Designing an Antibody Fv Against a Streptomyces S1 Motif Protein

A tryptophan in a helix, with its broad ring and hydrogen-bonding NH, was the most distinctive residue of this site on an S1 motif domain-containing protein from Streptomyces. Strands and loops supplied hydrophobic side chains, threonines, glutamates and arginines. The binder was an antibody Fv, with heavy (HC) and light (LC) variable domains numbered sequentially along each chain.

Target sequence, possibly a single domain of the protein: MSMSNDEFDVVITLVSTVGVMVEAQGFEGFVDLRKHPSWWDGADSPQIGDRLHVVVLDDSRTPPRLSALQDDIEISRRARGGGP

Starting Fv: VH: QVQLLESGGKLVKPGGSLRLSCAASGFTFSSYPMIWIRQAPGKGLEWISYINNGGGLKIYADSLMGRFTISRDNAKNSLYLQMNSLRTEDTAVYYCARVDMSDDPDGMGHSKFAHWGQGTLVTVSS VL: DIVMTQSPLSLPVTPGEPASISCRSSQSRYSQYLSLFLEWYLQKPGQSPQLLIYLASKRASGVPDRFSGSGSGTDFTLKISRVEAEDAGVYYCMQSLQFPITFGGGTKVEIK

In silico complex, binder last:
């Protein structure tokens, strides 16, 4: 089942050299460092236990690939036909 | 041609302080996380610190006991390691390395350390 | 912490013969992803470490095809199909899946 363009509230469970692992109920995902606001705009750096709002970019990979960037979230909402 | 050059290693007495530098050229420094790795004489490799591209995320090996501080100046293409309260066990060659990220920013990145400096020797001795 | 255990510690090899180095990690919640962050480095005498293998099995640029990596989960292997004199040095495995980044203890390959 495709989860592309779905949004989730997740919690960071691992910080790696290139991004973070995150989870929600029954779901794991990965946010690349460049898909976290701290890369671009000086937002607080990711820490284990932080809550994050994300959108699914690619669920064909294991783990699914996510973004926490507001621009990506807005693009995804528009792709769903303007719904939230 | 990516180049990294560590400097500042020298002989210091226990309890002393020392600042290492790593000068970067040949790439957009501000786009890459960086690491420090050390190697005591005749011993293996030990990661000691990581800093992300913007400098906001800094991570240290627990063995450092809070004595070292990693920093970067992206305008000067330079990475730093401030070492305080030095101990004889800190005697090592110190390397900086670039964290290379995958070309696929939408996926799980994978890292590799394809670019290392030549190292700078820190000797901590009475 | 993920502990990386290499064997053997020392590996004398006759030129032209194969060599094999083992690296085993301790368990992690995320061990299924470890191969994505598993790398091999060679440090030749008097030199900085150089990347040989990343993604457990992918050769870095310029690395001869006699080097191959394999493995998944917690067990990984570096093989040299036909050892040459220039292959002498210390081989390290490394994981960067989770901090702290950890290296294996090293395997010293000596040419006899």
């Amino acid at each position: 089942m495709s989860m592309s363009n779905d949004e989730f509230d997740v919690v960071i469970t691992l910080v790696s050299t290139v991004g973070v692992m995150v989870e929600a109920q029954g779901f794991e995902g990965f946010v690349d460092l460049r898909k976290h606001p701290s890369w671009w705009d000086g937002a607080d750096s990711p820490q284990i236990g932080d809550r994050l709002h994300v959108v699914v970019l690619d669920d064909s990979r294991t783990p699914p690939r996510l973004s926490a960037l507001q621009d990506d979230i807005e693009i995804s909402r528009r792709a769903r036909g303007g719904g939230p | 041609q990516v180049q990294l050059l560590e400097s500042g290693g020298k002989l210091v007495k226990p309890g002393g302080s020392l600042r290492l530098s790593c000068a970067a050229s040949g790439f957009t420094f501000s786009s890459y996380p960086m690491i420090w790795i050390r190697q005591a004489p005749g011993k293996g490799l030990e990661w000691i610190s990581y800093i992300n591209n913007g400098g906001g995320l800094k991570i240290y090996a627990d063995s450092l006991m809070g004595r070292f501080t990693i920093s970067r100046d992206n305008a000067k293409n330079s990475l730093y390691l401030q070492m305080n309260s030095l101990r004889t066990e800190d005697t090592a060659v110190y390397y900086c390395a670039r964290v290379d990220m995958s070309d696929d920013p939408d996926g799980m990145g994978h890292s590799k350390f394809a670019h290392w400096g030549q190292g700078t020797l820190v000797t901590v001795s009475s | 912490d993920i502990v990386m255990t290499q064997s053997p510690l020392s590996l004398p090899v006759t030129p032209g013969e194969p060599a094999s180095i083992s690296c085993r990690s301790s368990q992690s919640r995320y061990s299924q992803y470890l191969s994505l962050f598993l790398e091999w480095y060679l440090q030749k005498p008097g030199q900085s470490p150089q990347l040989l293998i990343y993604l457990a099995s992918k050769r870095a640029s310029g690395v001869p095809d006699r080097f191959s990596g394999s493995g998944s989960g917690t067990d990984f292997t570096l093989k040299i199909s036909r050892v040459e004199a220039e292959d002498a040095g210390v081989y390290y495995c490394m994981q960067s899946l989770q901090f702290p980044i950890t290296f294996g203890g090293g395997t010293k390959v000596e040419i006899k």

All structures were modelled, and every verdict on binding was a prediction from those models, never a measurement.

In the starting complex, CDR-H2 lay against target Thr17, Trp39 and Ser45. CDR-H3 stretched from target Trp39 to Arg61 and Arg65, CDR-L1 covered target Met21 and the nearby glutamates, and CDR-L3 followed target Leu14 through Thr17. Each candidate was compared with the parent sequence, the best design up to that point.

Candidate 1. Through HC Tyr50→Val and LC Gln32→Glu the binder was modified, and its predicted affinity fell. In CDR-H2, Tyr50 had packed against target Thr17 and hydrogen-bonded to its backbone, whereas the shorter valine made no lasting contact. In CDR-L1, Gln32 had only grazed target Glu28, and glutamate lost that touch, possibly through charge repulsion. Either edit could have been responsible.

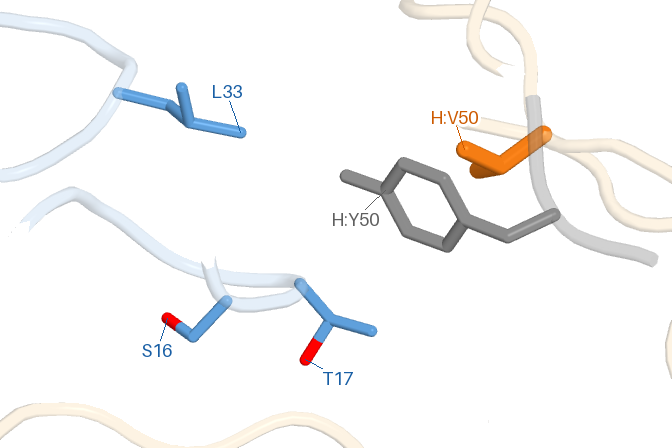
HC Tyr50→Val near target Ser16, Thr17 and Leu33, with the old side chain gray, the new one orange and target residues blue. The close-ups each come from a single predicted structure, whose polar contacts are dashed; the discussion ignores those that don't recur across predictions.

Candidate 2. It seemed that LC Tyr33→Asn left predicted affinity about where it was. This CDR-L1 tyrosine had rested on target Met21, Thr62 and Pro63 and hydrogen-bonded to Glu28; asparagine kept none of this. CDR-H3 meanwhile loosened from target Arg34 and Pro63 but gained contact with Met21 and backbone hydrogen bonds to Arg65, which may have compensated.

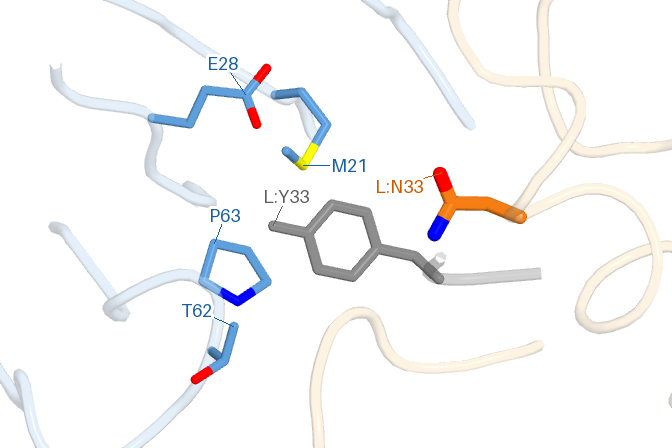
LC Tyr33→Asn with target Met21, Glu28, Thr62 and Pro63.

Candidate 3. The variant carrying HC Asn52→Phe and LC Arg29→Leu, modelled with the target, was seemingly a weaker binder. Phenylalanine in CDR-H2 packed against target Leu33 and Ser38, where asparagine had only brushed Ser45. Leucine in CDR-L1, however, could not replace the arginine's salt bridge to target Glu23, and neighboring LC Tyr30 lost hold of target Thr13 and Leu14. Those losses plausibly outweighed the new packing, though neither edit was tried alone.

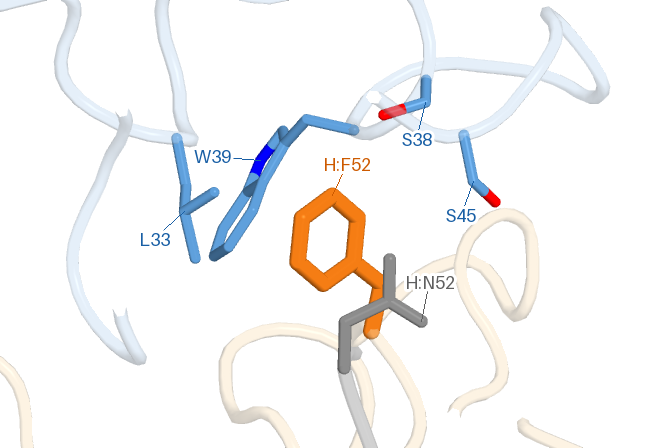
HC Asn52→Phe with target Leu33, Ser38, Trp39 and Ser45.

Candidate 4. For HC Leu57→Phe with LC Tyr30→Phe, the computed call was that binding stayed flat. The larger side chain in CDR-H2 extended its packing from target Ser45 to Leu33 and Pro46. In CDR-L1, removing the tyrosine hydroxyl removed a hydrogen bond to target Thr13, but the ring lay against Thr13, Leu14 and Met21. The broader hydrophobic contact brought no evident net benefit.

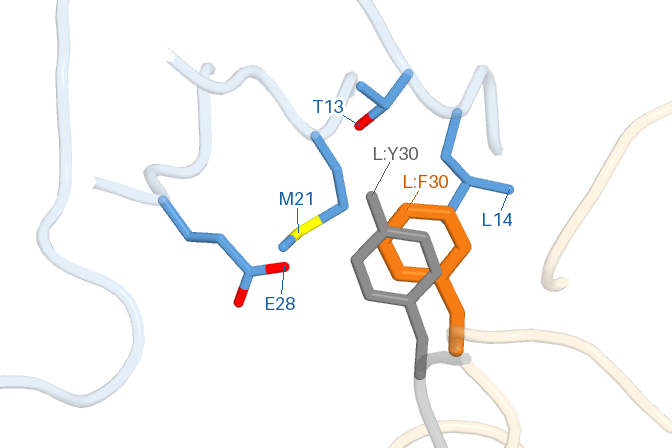
LC Tyr30→Phe among target Thr13, Leu14, Met21 and Glu28.

Candidate 5. Computed against the parent sequence, HC Ser31→Lys was neutral for binding. This CDR-H1 serine had scarcely reached target Trp39, and lysine found no stable partner. The position appeared too peripheral for the added charge to matter.

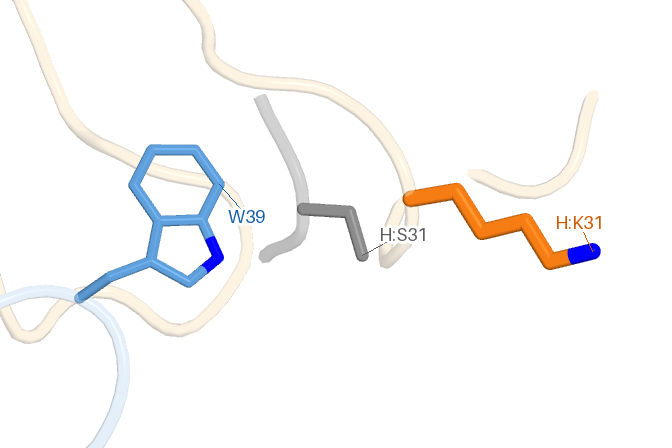
HC Ser31→Lys with target Trp39.

Candidate 6. Through LC Tyr30→Phe alone the binder was modified, and its predicted affinity held steady. Phenylalanine again traded the hydrogen bond to target Thr13 for packing and stayed on Leu14 and Met21, while the HC Gly107 backbone gained a bond to target Arg65. The hydroxyl therefore looked dispensable as long as the ring covered this largely hydrophobic patch.

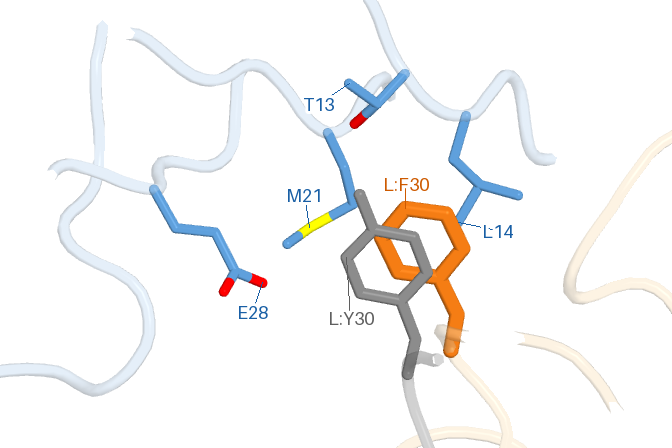
LC Tyr30→Phe beside target Thr13, Leu14, Met21 and Glu28.

Candidate 7. It appeared that HC Pro105→Asp and HC Gly107→Ala, both in CDR-H3, left expected affinity essentially unchanged. Proline had packed on target Arg34, whereas aspartate merely skimmed Arg61 and formed no salt bridge. Alanine replaced the glycine's glancing contacts with a backbone hydrogen bond to target Arg65. Elsewhere the loop gained target Met21 but released Arg34 and Trp39, so gains and losses may have cancelled.

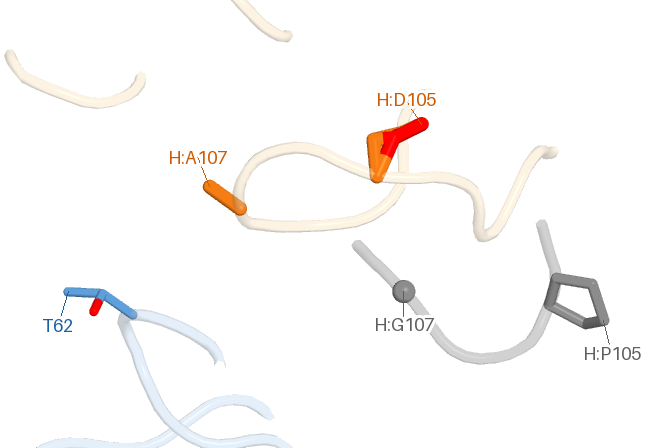
HC Gly107→Ala and HC Pro105→Asp with target Thr62, the old binder superposed on the new pose.

Candidate 8. The HC Gly107→Asn variant, modelled in the complex, was seemingly a stronger binder, and it became the parent sequence. Its backbone hydrogen-bonded to target Arg65, and HC Asn52 gained a bond to the target Trp39 backbone. HC Tyr50 and Ser102 lost their bonds to target Thr17 and Arg34, respectively, and HC Met101 left Trp39. Replacing a flexible glycine may have steadied CDR-H3, but the Arg65 bond had also appeared in neutral candidates, so it could not explain the gain alone.

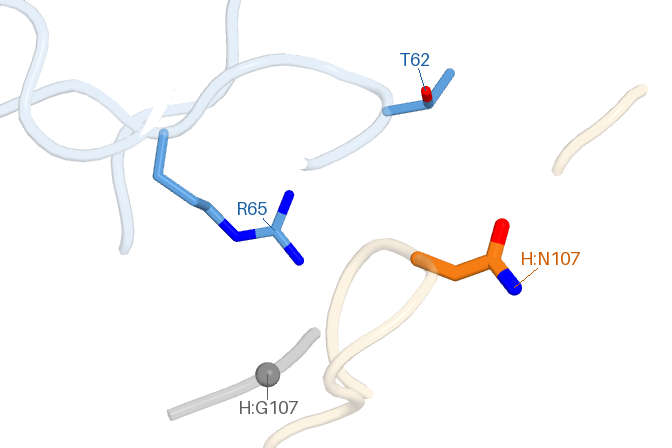
HC Gly107→Asn with target Thr62 and Arg65, the old binder superposed on the new pose.

Candidate 9. For HC Gly56→Ser with HC Ser102→Tyr, the computed call was that binding went up, and both edits were carried forward. Glycine in CDR-H2 had hardly met target Ser38; serine hydrogen-bonded to the backbone of Ser38 and Trp39, a role well suited to a small hydroxyl beside a helix. Position 102 in CDR-H3 made no persistent contact before or after. The contacts pointed toward Ser56, but an indirect effect of the tyrosine could not be excluded.

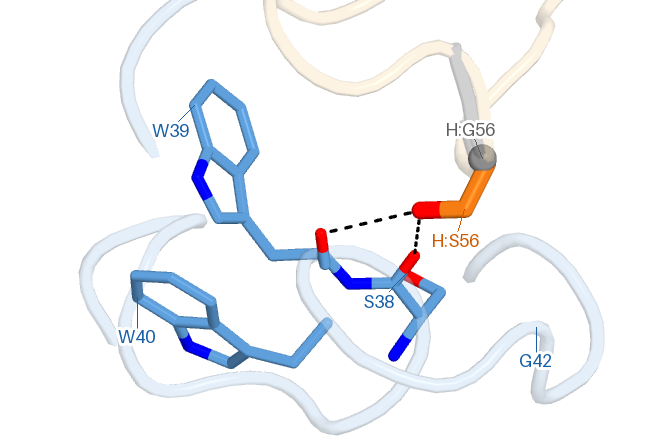
HC Gly56→Ser with target Ser38, Trp39, Trp40 and Gly42.

Candidate 10. Computed against the new parent sequence, LC Tyr33→Leu with LC Gln98→Asn was flat for binding. Leucine gave up the tyrosine's remaining contact, with target Pro63. In CDR-L3, asparagine stayed against target Leu14 and added a hydrogen bond to the Val15 backbone, while LC Ser96 lost one to target Thr17. As in candidate 2, the ring at LC position 33 seemed expendable.

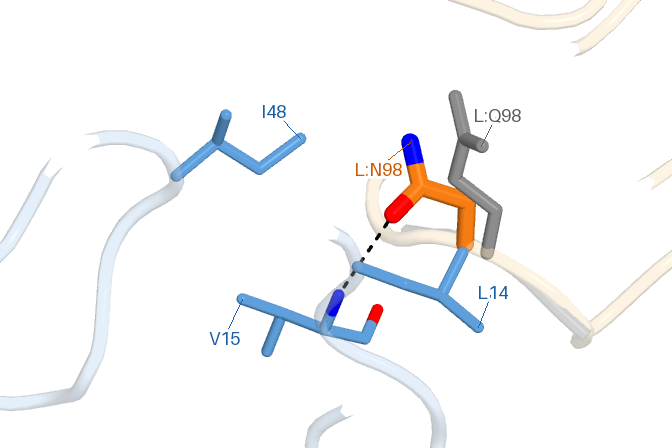
LC Gln98→Asn with target Leu14, Val15 and Ile48.

Candidate 11. Through HC Pro105→Gly the binder was modified, and its modelled affinity dropped. In the parent sequence, the proline backbone hydrogen-bonded to target Arg61; glycine barely reached that residue. Adjacent HC Asp104 also lost its backbone bonds to target Arg61 and Arg65. Since aspartate had been tolerated here in candidate 7, albeit in another context, glycine's flexibility was a likelier cause than a strict need for proline.

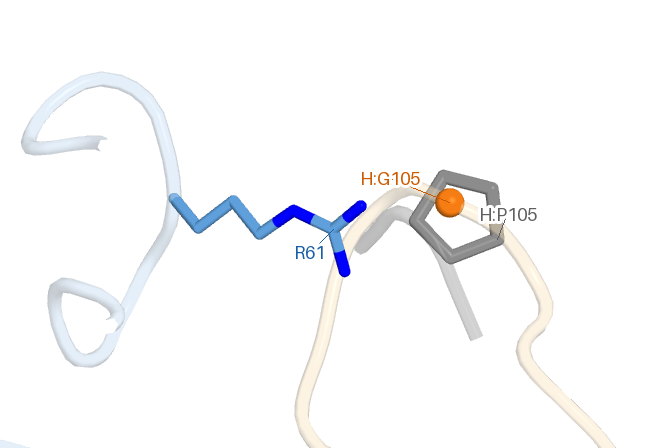
HC Pro105→Gly with target Arg61.

Candidate 12. It seemed that HC Asn53→Asp left predicted affinity higher, and the edit entered the parent sequence. Both side chains at this CDR-H2 position packed against target Trp39 and hydrogen-bonded to it, so the contacts did not explain the difference. One possibility was that a carboxylate accepted a hydrogen bond from the indole NH more strongly than an amide did.

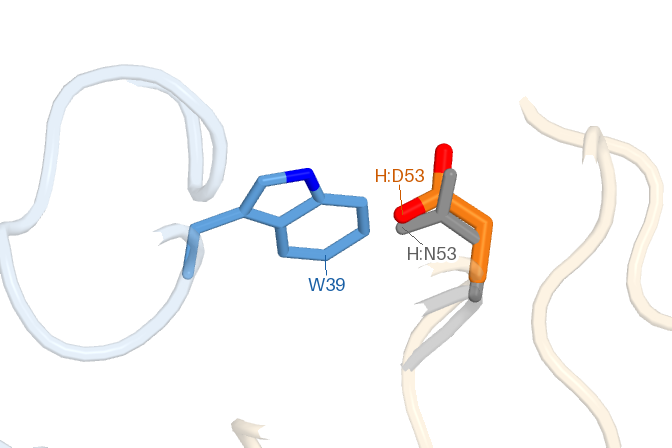
HC Asn53→Asp with target Trp39.

Candidate 13. The variant with HC Gly109→Thr and LC Tyr33→Trp, modelled with the target, was apparently a weaker binder. Threonine in CDR-H3 packed on target Val18 and Phe30, which glycine had only grazed, and tryptophan touched target Thr62 as well as Pro63. Despite some gains elsewhere, HC Asp104 lost its bond to target Arg65, LC Tyr30 its bond to target Glu28, and LC Phe37 its contact with target Ser16. Added bulk at either position may have displaced these neighbors.

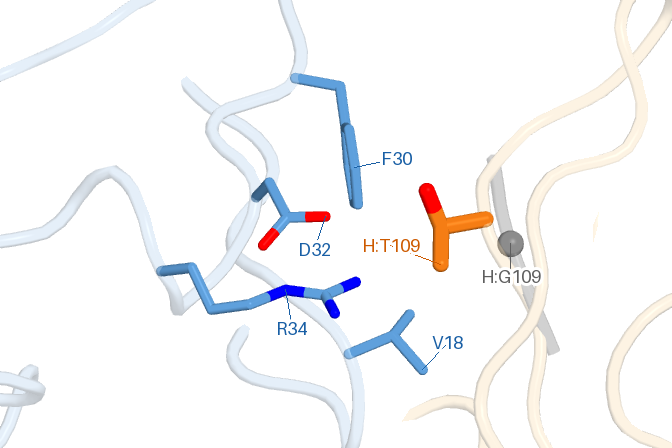
HC Gly109→Thr with target Val18, Phe30, Asp32 and Arg34.

Candidate 14. For HC Ile59→Val with LC Tyr30→Arg, the computed call was that binding went down. Valine lost the isoleucine's faint CDR-H2 contact with target Ser45. Arginine retained the hydrogen bond to target Thr13 and packing on Leu14 and Met21, and formed salt bridges to Glu23 and Glu28. However, LC Arg29 lost its own bridge to Glu28, suggesting that the adjacent arginines competed. Backbone bonds to target Arg61 and Thr17 also disappeared, and the edits' effects could not be separated.

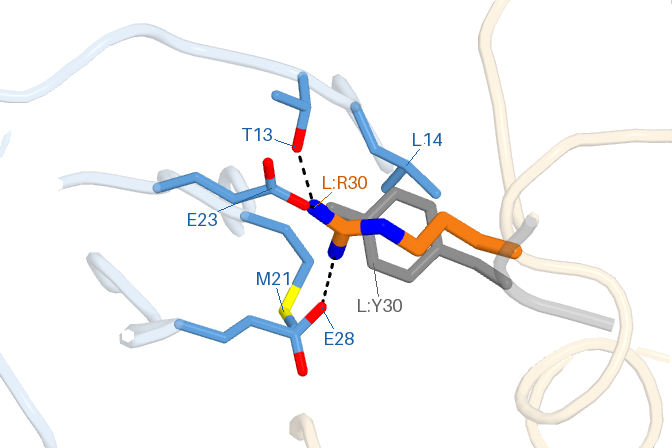
LC Tyr30→Arg with target Thr13, Leu14, Met21, Glu23 and Glu28.

Candidate 15. Computed against the parent sequence, LC Ser96→Arg was negative for binding. Arginine preserved this CDR-L3 residue's packing and backbone bonds with target Thr17 and added a side-chain bond. Yet HC Met101 came away from target Val18 and Trp39, and HC Asp103 lost its salt bridge to target Arg61. The long, charged side chain probably disturbed CDR-H3.

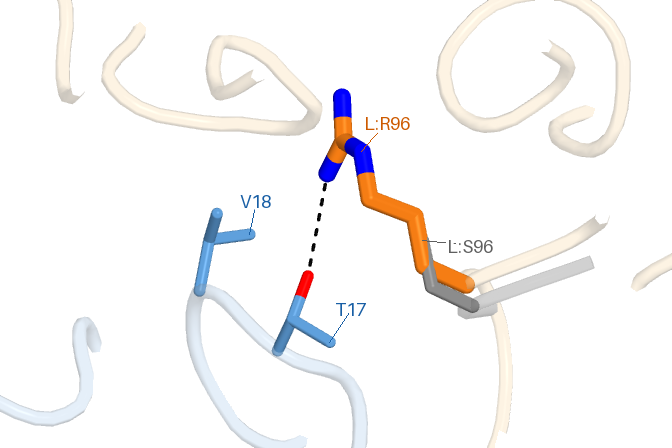
LC Ser96→Arg with target Thr17 and Val18.

Candidate 16. Through LC Phe37→Tyr and LC Ile101→Tyr the binder was modified, and its predicted affinity fell sharply. Tyr37 in CDR-L1 kept contact with target Val18 but lost Ser16. Tyr101 in CDR-L3 packed on target Thr17, as isoleucine had, and added a hydrogen bond. LC Ser96 no longer packed on Thr17, and contacts with target Trp39 and Glu28 were lost elsewhere. Crowding or a poorly accommodated hydroxyl might have been responsible, at either position or both.

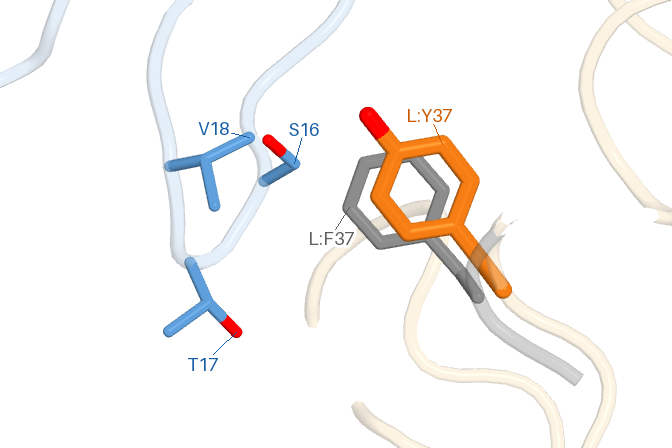
LC Phe37→Tyr with target Ser16, Thr17 and Val18.

Candidate 17. It appeared that HC Asn52→Asp and LC Gln98→Tyr left expected affinity lower. Aspartate still packed on target Trp39 but lost the hydrogen bond to its backbone, as did HC Ser56. Tyrosine simply retained the glutamine's contact with target Leu14. Unlike asparagine, aspartate cannot donate a side-chain hydrogen bond to a backbone carbonyl, which offered a plausible but unisolated cause.

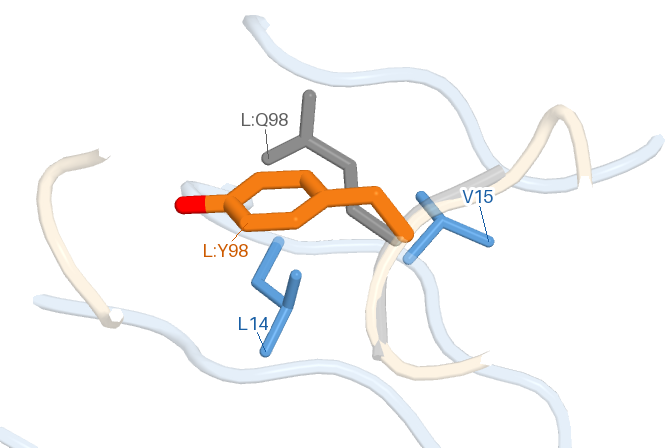
LC Gln98→Tyr with target Leu14 and Val15.

Candidate 18. The HC Asp53→Val variant, modelled in the complex, was seemingly a weaker binder. Valine packed against target Trp39 but could not hydrogen-bond to it, and HC Leu57 lost contact with that tryptophan too. Together with candidate 12, this suggested that the position favored a good hydrogen-bond acceptor over hydrophobic contact alone.

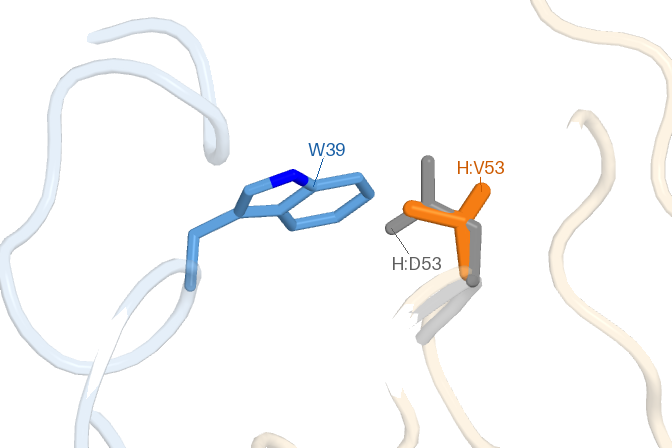
HC Asp53→Val with target Trp39.

The best design overall was candidate 12, which carried HC Asn53→Asp, Gly56→Ser, Ser102→Tyr and Gly107→Asn with an unchanged LC. Its interface was modelled with confidence, and it was predicted to bind far better than the starting Fv.

Final sequence: VH: QVQLLESGGKLVKPGGSLRLSCAASGFTFSSYPMIWIRQAPGKGLEWISYINDGGSLKIYADSLMGRFTISRDNAKNSLYLQMNSLRTEDTAVYYCARVDMYDDPDNMGHSKFAHWGQGTLVTVSS VL: DIVMTQSPLSLPVTPGEPASISCRSSQSRYSQYLSLFLEWYLQKPGQSPQLLIYLASKRASGVPDRFSGSGSGTDFTLKISRVEAEDAGVYYCMQSLQFPITFGGGTKVEIK

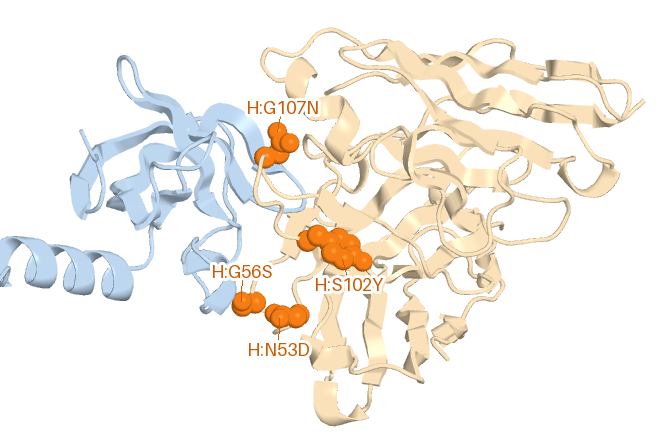
The whole final complex, with the target pale blue, the binder pale orange and side chains that differ from the start as orange spheres.

The predictions favored small polar side chains around target Ser38 and Trp39: HC Asn52 and Ser56 for the backbone and HC Asp53 for the tryptophan, with HC Leu57 and Met101 supplying packing. At target Arg61 and Arg65, they favored CDR-H3 with acidic HC Asp103, backbone bonds from HC Asp104 and Asn107, and no glycine at HC position 105. Nearby, HC Met108 covered target Met21 and Phe30.

On the LC side, the models favored Arg29 opposite target Glu23 and Glu28, and an aromatic ring at position 30 over target Leu14 and Met21. Target Ser16 through Val18 suited a small LC Ser96 and nonpolar LC Phe37, Phe99 and Ile101. Substitutions to avoid were valine at HC position 53, arginine at LC position 96 and, above all, the pair of tyrosines at LC positions 37 and 101. Extra contacts from larger side chains brought no predicted gain when they came at the expense of their neighbors' contacts.